# Mutating an antibody against an HTH hxlR-type protein

The binder covers a surface of helices and strands where charged side chains surround small hydrophobic patches. This surface belongs to an HTH hxlR-type domain-containing protein from unclassified Candidatus Micrarchaeota, possibly represented here by a single domain.

Target sequence: MLGNNKWRLLQEISRLYVPDILEALQNKPMRFTDLKKICKSQKTLTQRLHSLEDCGMVTTEVHKEKKQKVTVLYTLTQKGKSAIEIAQNVTKLS

Starting antibody Fv: VH: QVQLQETGGGLVQPGGSMKISCVTSGFDFKHYGLSWVRQSPGKGLEWVAEIYIRKYGYTTYYAPSVKGRFTVSRDDSQNMVYLQMNNLRAEDTGIYYCAQFNIPLQMLPYWGQGTTVTVSS VL: DIVLTQTPLTLPVSPGQRATISCRASQSLLWYDENYLNWYQQKPGQPPKLLVHAATELQSGVPARFSGSGSGTDFTLTIHPVEPEDFATYYCQQEYERPHTFGGGTKLEIK

Here is the predicted structure of the unmutated complex.
Amino acid sequence: MLGNNKWRLLQEISRLYVPDILEALQNKPMRFTDLKKICKSQKTLTQRLHSLEDCGMVTTEVHKEKKQKVTVLYTLTQKGKSAIEIAQNVTKLS
Amino acid sequence: QVQLQETGGGLVQPGGSMKISCVTSGFDFKHYGLSWVRQSPGKGLEWVAEIYIRKYGYTTYYAPSVKGRFTVSRDDSQNMVYLQMNNLRAEDTGIYYCAQFNIPLQMLPYWGQGTTVTVSS
Amino acid sequence: DIVLTQTPLTLPVSPGQRATISCRASQSLLWYDENYLNWYQQKPGQPPKLLVHAATELQSGVPARFSGSGSGTDFTLTIHPVEPEDFATYYCQQEYERPHTFGGGTKLEIK
Repeated sequence: MLGNNKWRLLQEISRLYVPDILEALQNKPMRFTDLKKICKSQKTLTQRLHSLEDCGMVTTEVHKEKKQKVTVLYTLTQKGKSAIEIAQNVTKLS
Repeated sequence: QVQLQETGGGLVQPGGSMKISCVTSGFDFKHYGLSWVRQSPGKGLEWVAEIYIRKYGYTTYYAPSVKGRFTVSRDDSQNMVYLQMNNLRAEDTGIYYCAQFNIPLQMLPYWGQGTTVTVSS
Repeated sequence: DIVLTQTPLTLPVSPGQRATISCRASQSLLWYDENYLNWYQQKPGQPPKLLVHAATELQSGVPARFSGSGSGTDFTLTIHPVEPEDFATYYCQQEYERPHTFGGGTKLEIK
């Protein structure tokens, strides 16, 4: 079982595709299929999104509009917004 | 390896009740909905019920043909889904599959082998 | 309820050839830019296996010889070239609204 890892959030942010996913979500809520343009592997994208949900950076809403149409949108939480802002500041150091 | 296995099927008389179960493994159960789909020679494949995840209040939905008679439920600690079937009719006869319901993509990517329910005198 | 009509009911084809299976919906399955139409393969004694979701999106591990196309009310599953393991029954299914419904199936048979 994991001990206390103070770097876990930083490790999650730096995983492949994660900064780009968070950056895309910074602009607007997005569907899974929109995010596949960033991460083409459905298996990898699913794993990334589940991890981001589990650590509280991303959440989902099920939108049922007319006649029970279903749309699932991924959105940043406040923690996710803070995380991507930090990561963007790191890129400015180069 | 994603696995789903249905159990509890069998023979039941019209008007009777039966509970079938689906045990799952190999995926992060709390992130996925579950659907029950049945198959018979007369009706083909027919969606029966679905259950959402905890973040959506475990919301359930039923086909009109079973609403009021069937109840779907889940136990996230056991990775199990159940279908309580009451007031069974001959037309409920078929193979009952549980399937992983990928809510964001609205699809059923993995299915169990099925359990047969036969409603007959 | 949305009715999905598949044609043909039976499709005889030789290995190496192209198979084209049609699914017509009684109303549009398009919402914004997504079609809520999936394709499944089923072999005798087995559960359905998902091949395509959102009309065109091939599932991981499904061979590239399978492709989905179409939009709105008219959808097509194409297999080219047909391989011996592809002889099975194919179903379309809609997730546009409840109750979620399936087509009647198309049996792909060796010619």

All structures and outcomes here are computed predictions, untested by experiment. H: and L: mark the antibody's heavy and light chains, each numbered sequentially, while unprefixed residues belong to the target. Each variant is built on and compared with the incumbent, the best design so far.

## L:Y32F

Problem: L:Y32, in CDR-L1, grazes E65. What follows from removing its hydroxyl?

Solution: The mutation is predicted to be tolerated, and the incumbent stays. Phenylalanine brushes R31 instead, so the hydroxyl seems to contribute little.

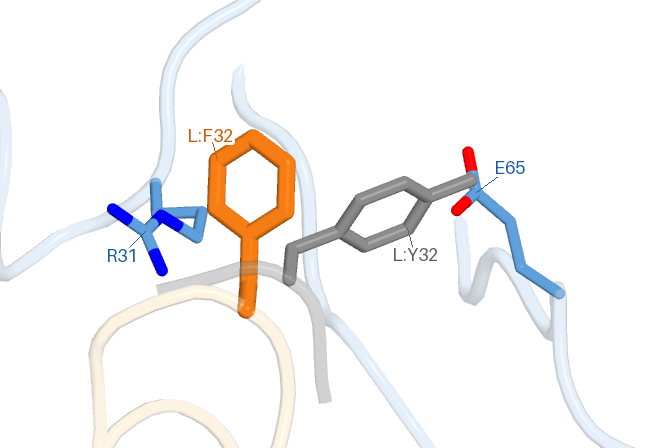
L:Y32F near R31 and E65, with the old side chain gray, the new one orange and target residues blue. Here and below, any dashes link polar atoms that lie close in one sampled model; the description keeps to bonds found in a majority of the models.

## H:Y56M

Problem: H:Y56, in CDR-H2, hydrogen-bonds to T60 and rests against V62. How does methionine compare?

Solution: The variant ranks far better and becomes the incumbent. Methionine keeps the V62 contact without the hydrogen bond, and L:W31 loses touch with K66. A flexible, nonpolar side chain may fit this strand surface more comfortably than a rigid ring.

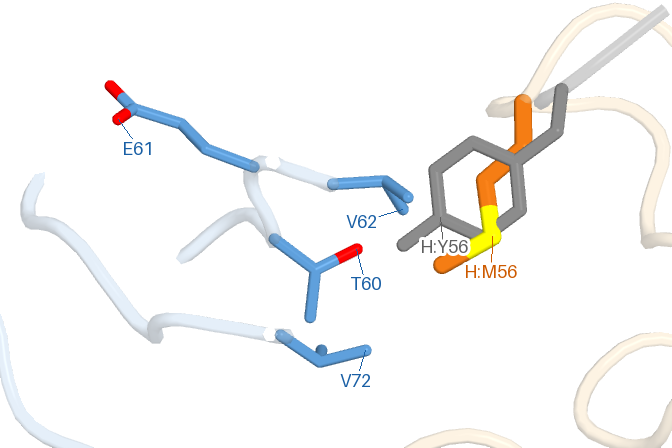
H:Y56M with T60, E61, V62 and V72.

## H:L105H and H:M107L

Problem: In CDR-H3, H:L105 lies against F32 and Q42, while H:M107 skims Q42. What do histidine and leucine do in their places?

Solution: By the model, this variant is far less likely to bind, and it is discarded. It cannot be placed reliably on the target. Polar histidine may suit F32 poorly, but either mutation could be responsible.

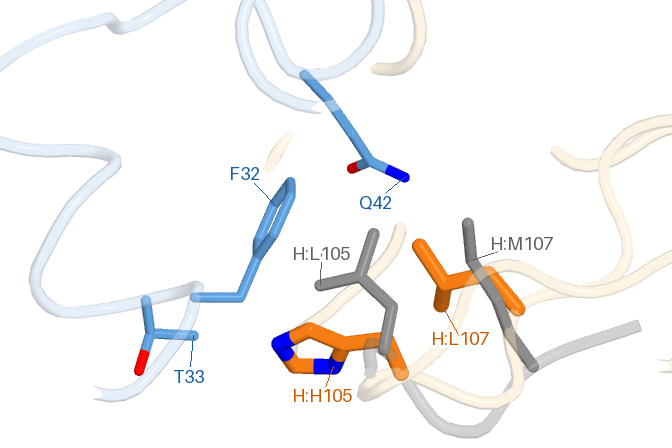
H:L105H and H:M107L with F32, T33 and Q42.

## H:L105I

Problem: H:L105 contacts F32 and Q42. Does exchanging it for its isomer matter?

Solution: Isoleucine ranks worse, so leucine stays. Both contacts persist, leaving the decline unexplained, although branching nearer the backbone might impair the fit.

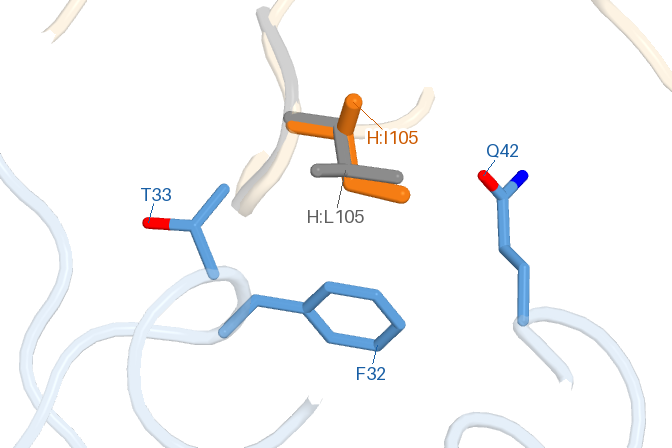
H:L105I with F32, T33 and Q42.

## H:P104I and L:E34Y

Problem: H:P104, in CDR-H3, sits against V72 and Y74. L:E34, in CDR-L1, forms a salt bridge with R31 and a hydrogen bond with T33. How do two larger, uncharged replacements fare?

Solution: The pair is predicted to be damaging and is dropped. Isoleucine meets F32 and V72, while tyrosine merely leans on T33. Losing the glutamate's polar bonds is a plausible cause, though the proline mutation may contribute.

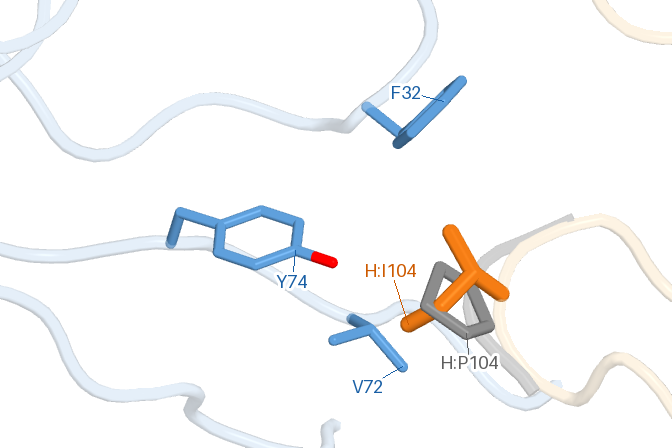
H:P104I with F32, V72 and Y74.

## L:D33S and L:R98K

Problem: L:D33, in CDR-L1, forms a salt bridge with R31. L:R98, in CDR-L3, lies near the similarly charged K64. What happens with serine and lysine, respectively?

Solution: This variant ranks far worse, and the incumbent holds. Serine makes no lasting contact, lysine rests on Q68, and H:N102 gains a hydrogen bond to T46. The missing salt bridge may outweigh these additions, but the two mutations are not separated.

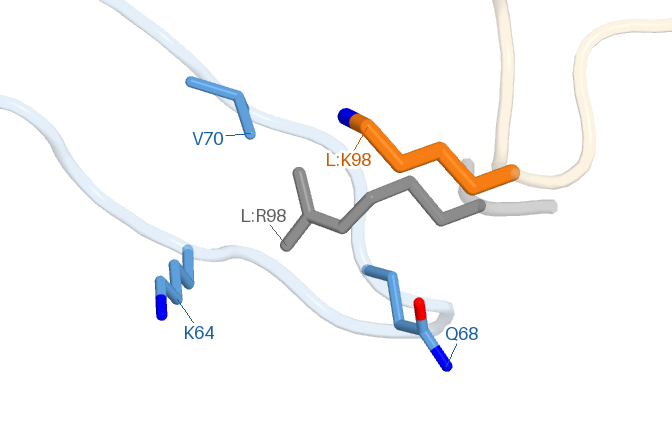
L:R98K with K64, Q68 and V70.

## H:H31F and L:Y96F

Problem: H:H31, in CDR-H1, touches H50 and E53 and hydrogen-bonds to D54. L:Y96, in CDR-L3, lies along K69. What is the effect of phenylalanine at both positions?

Solution: The combination is predicted to be advantageous and becomes the incumbent. H:F31 spreads across H50, E53 and D54 without the hydrogen bond, while L:F96 only brushes K69. A larger ring may cover the helix well, though neither mutation can be credited alone.

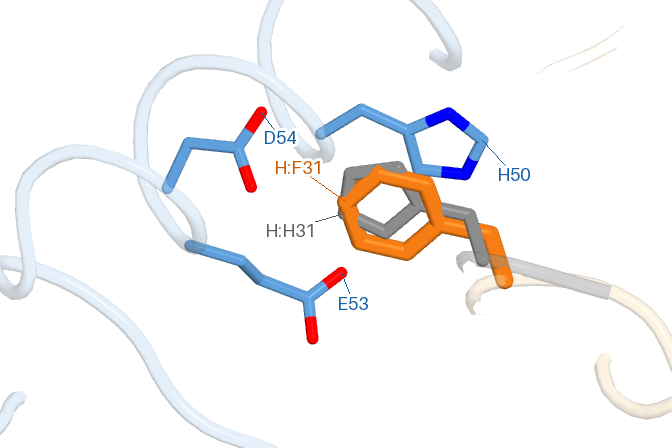
H:H31F with H50, E53 and D54.

## H:F31L and H:I103L

Problem: H:F31 covers H50, E53 and D54, and H:I103 in CDR-H3 grazes V72. How does leucine serve at both sites?

Solution: The model finds binding far less likely, so neither mutation is kept. No dependable binding arrangement emerges. Loss of the flat ring, a reshaped CDR-H3, or both could account for this.

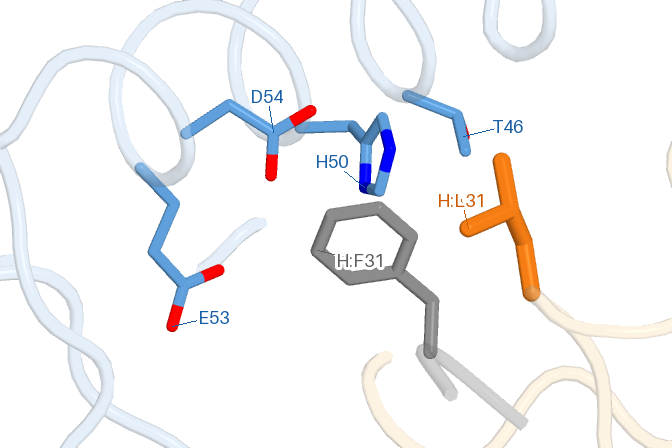
H:F31L with T46, H50, E53 and D54.

## H:L105A

Problem: H:L105 spans F32 and Q42. What happens when it shrinks to alanine?

Solution: The mutation is predicted to be severely damaging and is rejected. Alanine touches only F32, while H:M107 settles against Q42 and L:H53 gains a hydrogen bond to K36. These adjustments apparently cannot replace leucine's bulk.

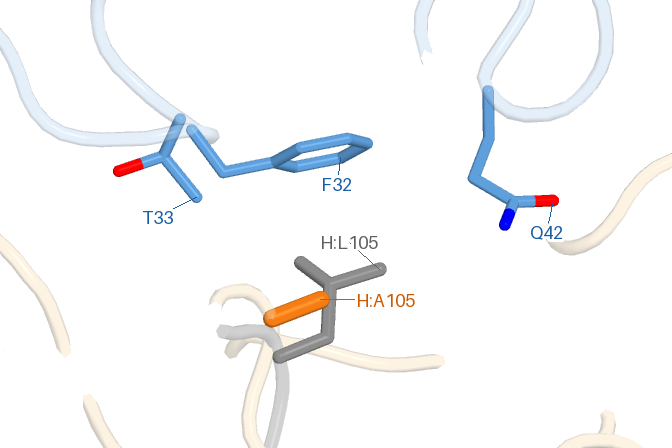
H:L105A with F32, T33 and Q42.

## H:Y52K and H:L105I

Problem: H:Y52, in CDR-H2, lightly contacts V70, and H:L105 meets F32 and Q42. How does lysine at the first combine with isoleucine at the second?

Solution: The variant ranks far worse and is set aside. Its position on the target is uncertain. Isoleucine alone already hurt an earlier incumbent, and a charge beside nonpolar V70 may add to the cost.

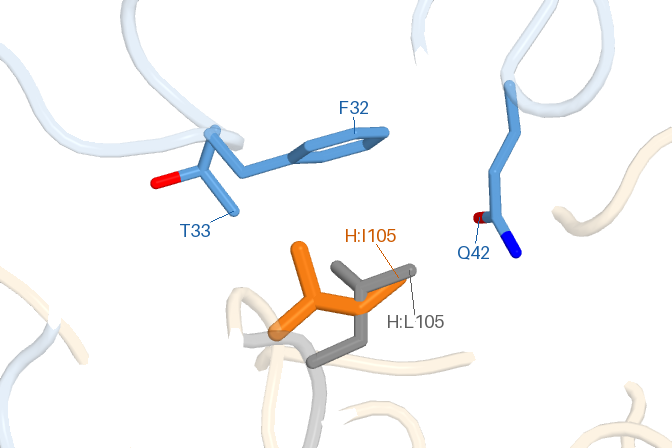
H:L105I with F32, T33 and Q42.

## H:L105V

Problem: Valine is hydrophobic like H:L105, but shorter. How does it fare beside F32 and Q42?

Solution: Binding is far less likely by the model, and leucine remains. The complex has no trustworthy predicted geometry. Together with isoleucine and alanine, this suggests that the site needs leucine's reach and shape as well as its hydrophobicity.

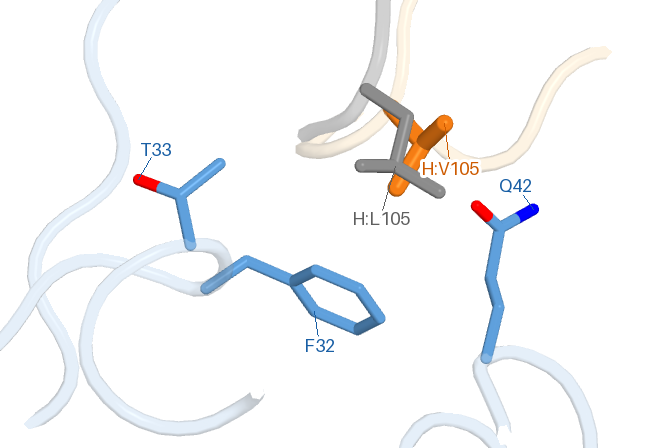
H:L105V with F32, T33 and Q42.

## L:R98Y

Problem: In the incumbent, L:R98 hydrogen-bonds to the backbone of Q68. What does tyrosine change?

Solution: The variant ranks better and takes over as incumbent. Tyrosine lies against V70, and its backbone hydrogen-bonds to that of Q68. Elsewhere, H:M56 gains contact with T60 and H:P104 with F32. The ring probably supplies useful nonpolar surface while removing a positive charge from a lysine-rich neighborhood.

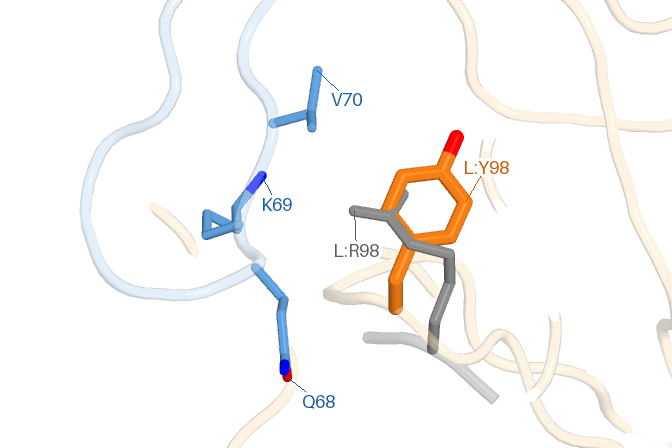
L:R98Y with Q68, K69 and V70.

## H:P104S

Problem: H:P104 now nestles against F32 and Y74. What does a small polar residue do here?

Solution: Serine is predicted to be tolerated, leaving the incumbent in place. It retains both contacts and adds a hydrogen bond to Y74, which may offset the loss of proline's rigidity.

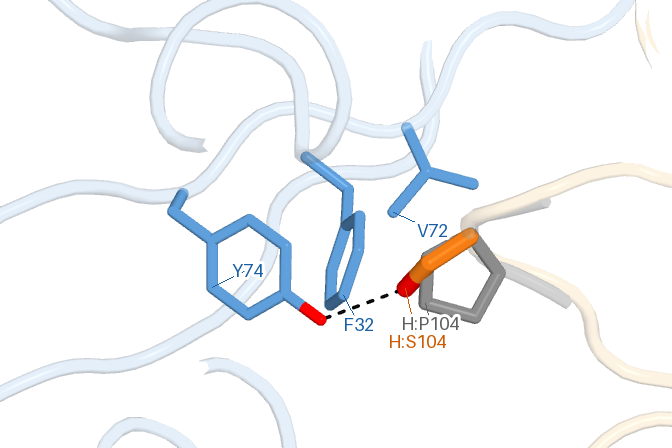
H:P104S with F32, V72 and Y74.

## H:K55L and L:F96L

Problem: H:K55, in CDR-H2, has only a glancing contact with E53, and L:F96 rests on K69. What comes of making both leucine?

Solution: The pair is predicted to be severely damaging and is not adopted. H:L55 finds no consistent partner, and L:L96 skims Q68, K69 and V70. Removing a positive charge near E53 could matter, but this variant alone cannot assign the loss.

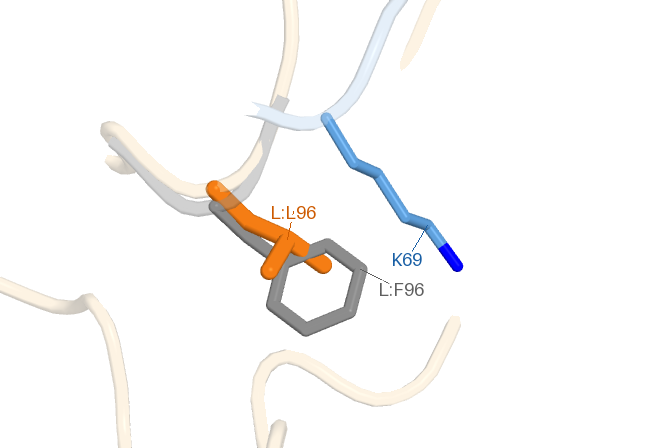
L:F96L with K69.

## H:F31E and L:Y32W

Problem: H:F31 lies across H50, E53 and D54, while L:Y32 brushes R31. How do glutamate and tryptophan, respectively, perform?

Solution: This variant ranks far worse and is abandoned. Tryptophan contacts R31 and L73, but glutamate touches only H50. H:K30 loses its salt bridge to D54, H:D28 also leaves D54, and H:Y32 loses H50. Repulsion from E53 and D54 may push CDR-H1 away, although a role for tryptophan cannot be excluded.

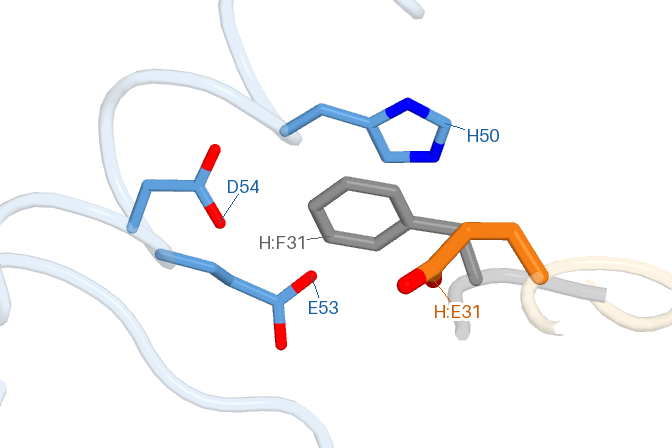
H:F31E with H50, E53 and D54.

## L:F96L

Problem: L:F96 rests on K69. What does leucine do when it is the only mutation?

Solution: It ranks about the same, so the incumbent stays. Leucine keeps the K69 contact, though H:M56 loses T60 and L:Y98 loses Q68 and V70. A ring seems unnecessary here, which points to H:K55L, alone or in combination, as the source of the earlier pair's large decline.

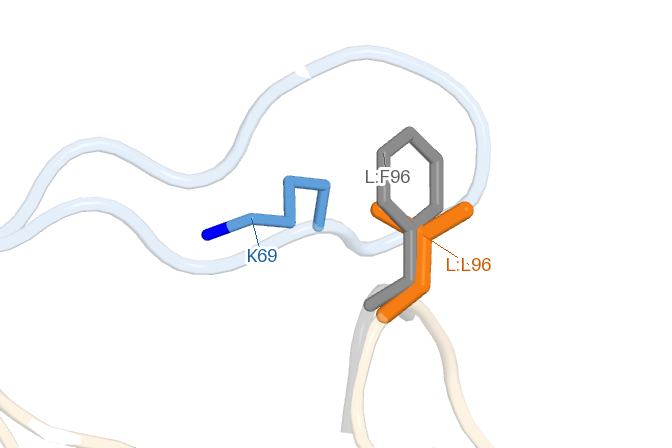
L:F96L on its own, with K69.

## L:Y32L

Problem: L:Y32 makes slight contact with R31. What happens when leucine replaces the ring?

Solution: By the model, binding is about as likely as before, and the incumbent is retained. Leucine forms a backbone hydrogen bond with R31. L:D33 loses its R31 salt bridge but also escapes the like charge of D54's distant counterpart, D34, and H:M56 loses T60. These changes may roughly cancel.

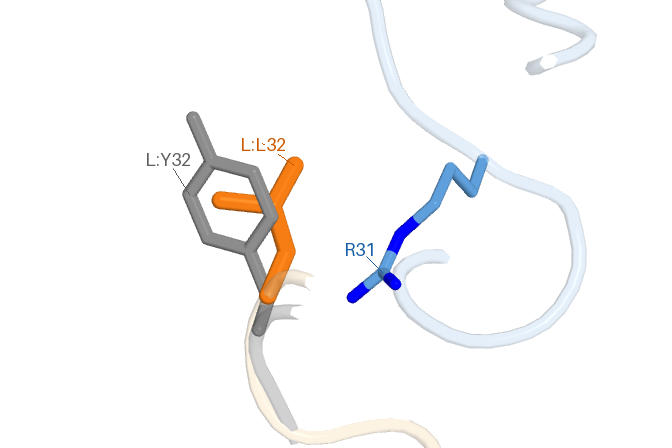
L:Y32L with R31.

## The resulting design

The best design carries H:H31F, H:Y56M, L:Y96F and L:R98Y. It ranks far better than the start, and its interface is predicted with confidence.

Final sequence: VH: QVQLQETGGGLVQPGGSMKISCVTSGFDFKFYGLSWVRQSPGKGLEWVAEIYIRKMGYTTYYAPSVKGRFTVSRDDSQNMVYLQMNNLRAEDTGIYYCAQFNIPLQMLPYWGQGTTVTVSS VL: DIVLTQTPLTLPVSPGQRATISCRASQSLLWYDENYLNWYQQKPGQPPKLLVHAATELQSGVPARFSGSGSGTDFTLTIHPVEPEDFATYYCQQEFEYPHTFGGGTKLEIK

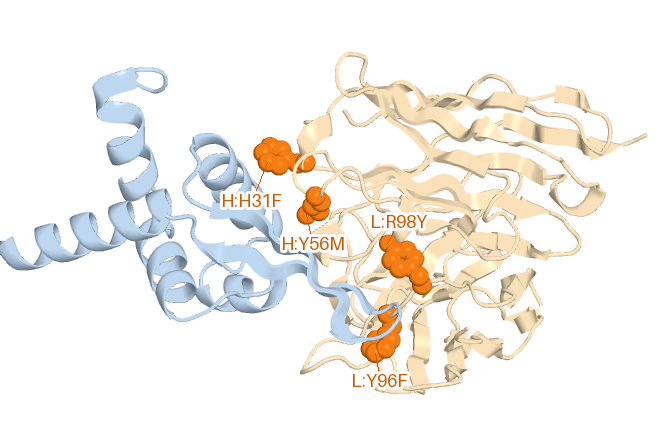
The whole final complex, with the target pale blue, the binder pale orange and side chains that differ from the start as orange spheres.

## What the target wants

The predictions favor well-fitted hydrophobic side chains at the main contacts: leucine at H:105 against F32 and Q42, methionine at H:56 over T60 and V62, and tyrosine at L:98 beside Q68 and V70. Phenylalanine at H:31 appears to suit H50, E53 and D54, although that evidence comes entirely from paired mutations.

Complementary charges accompany these contacts in the modelled complex. H:K30 pairs with D54, L:D33 with R31 and K37, L:E34 with R31, and L:E57 with K36. There is more freedom at L:32, which accepts phenylalanine or leucine, at L:96, which accepts leucine, and at H:104, which accepts serine.

The predictions argue most directly against shortening or reshaping H:L105. With less certainty, they also discourage placing an acid at H:31, removing the acids at L:33 and L:34, or replacing H:K55 with leucine.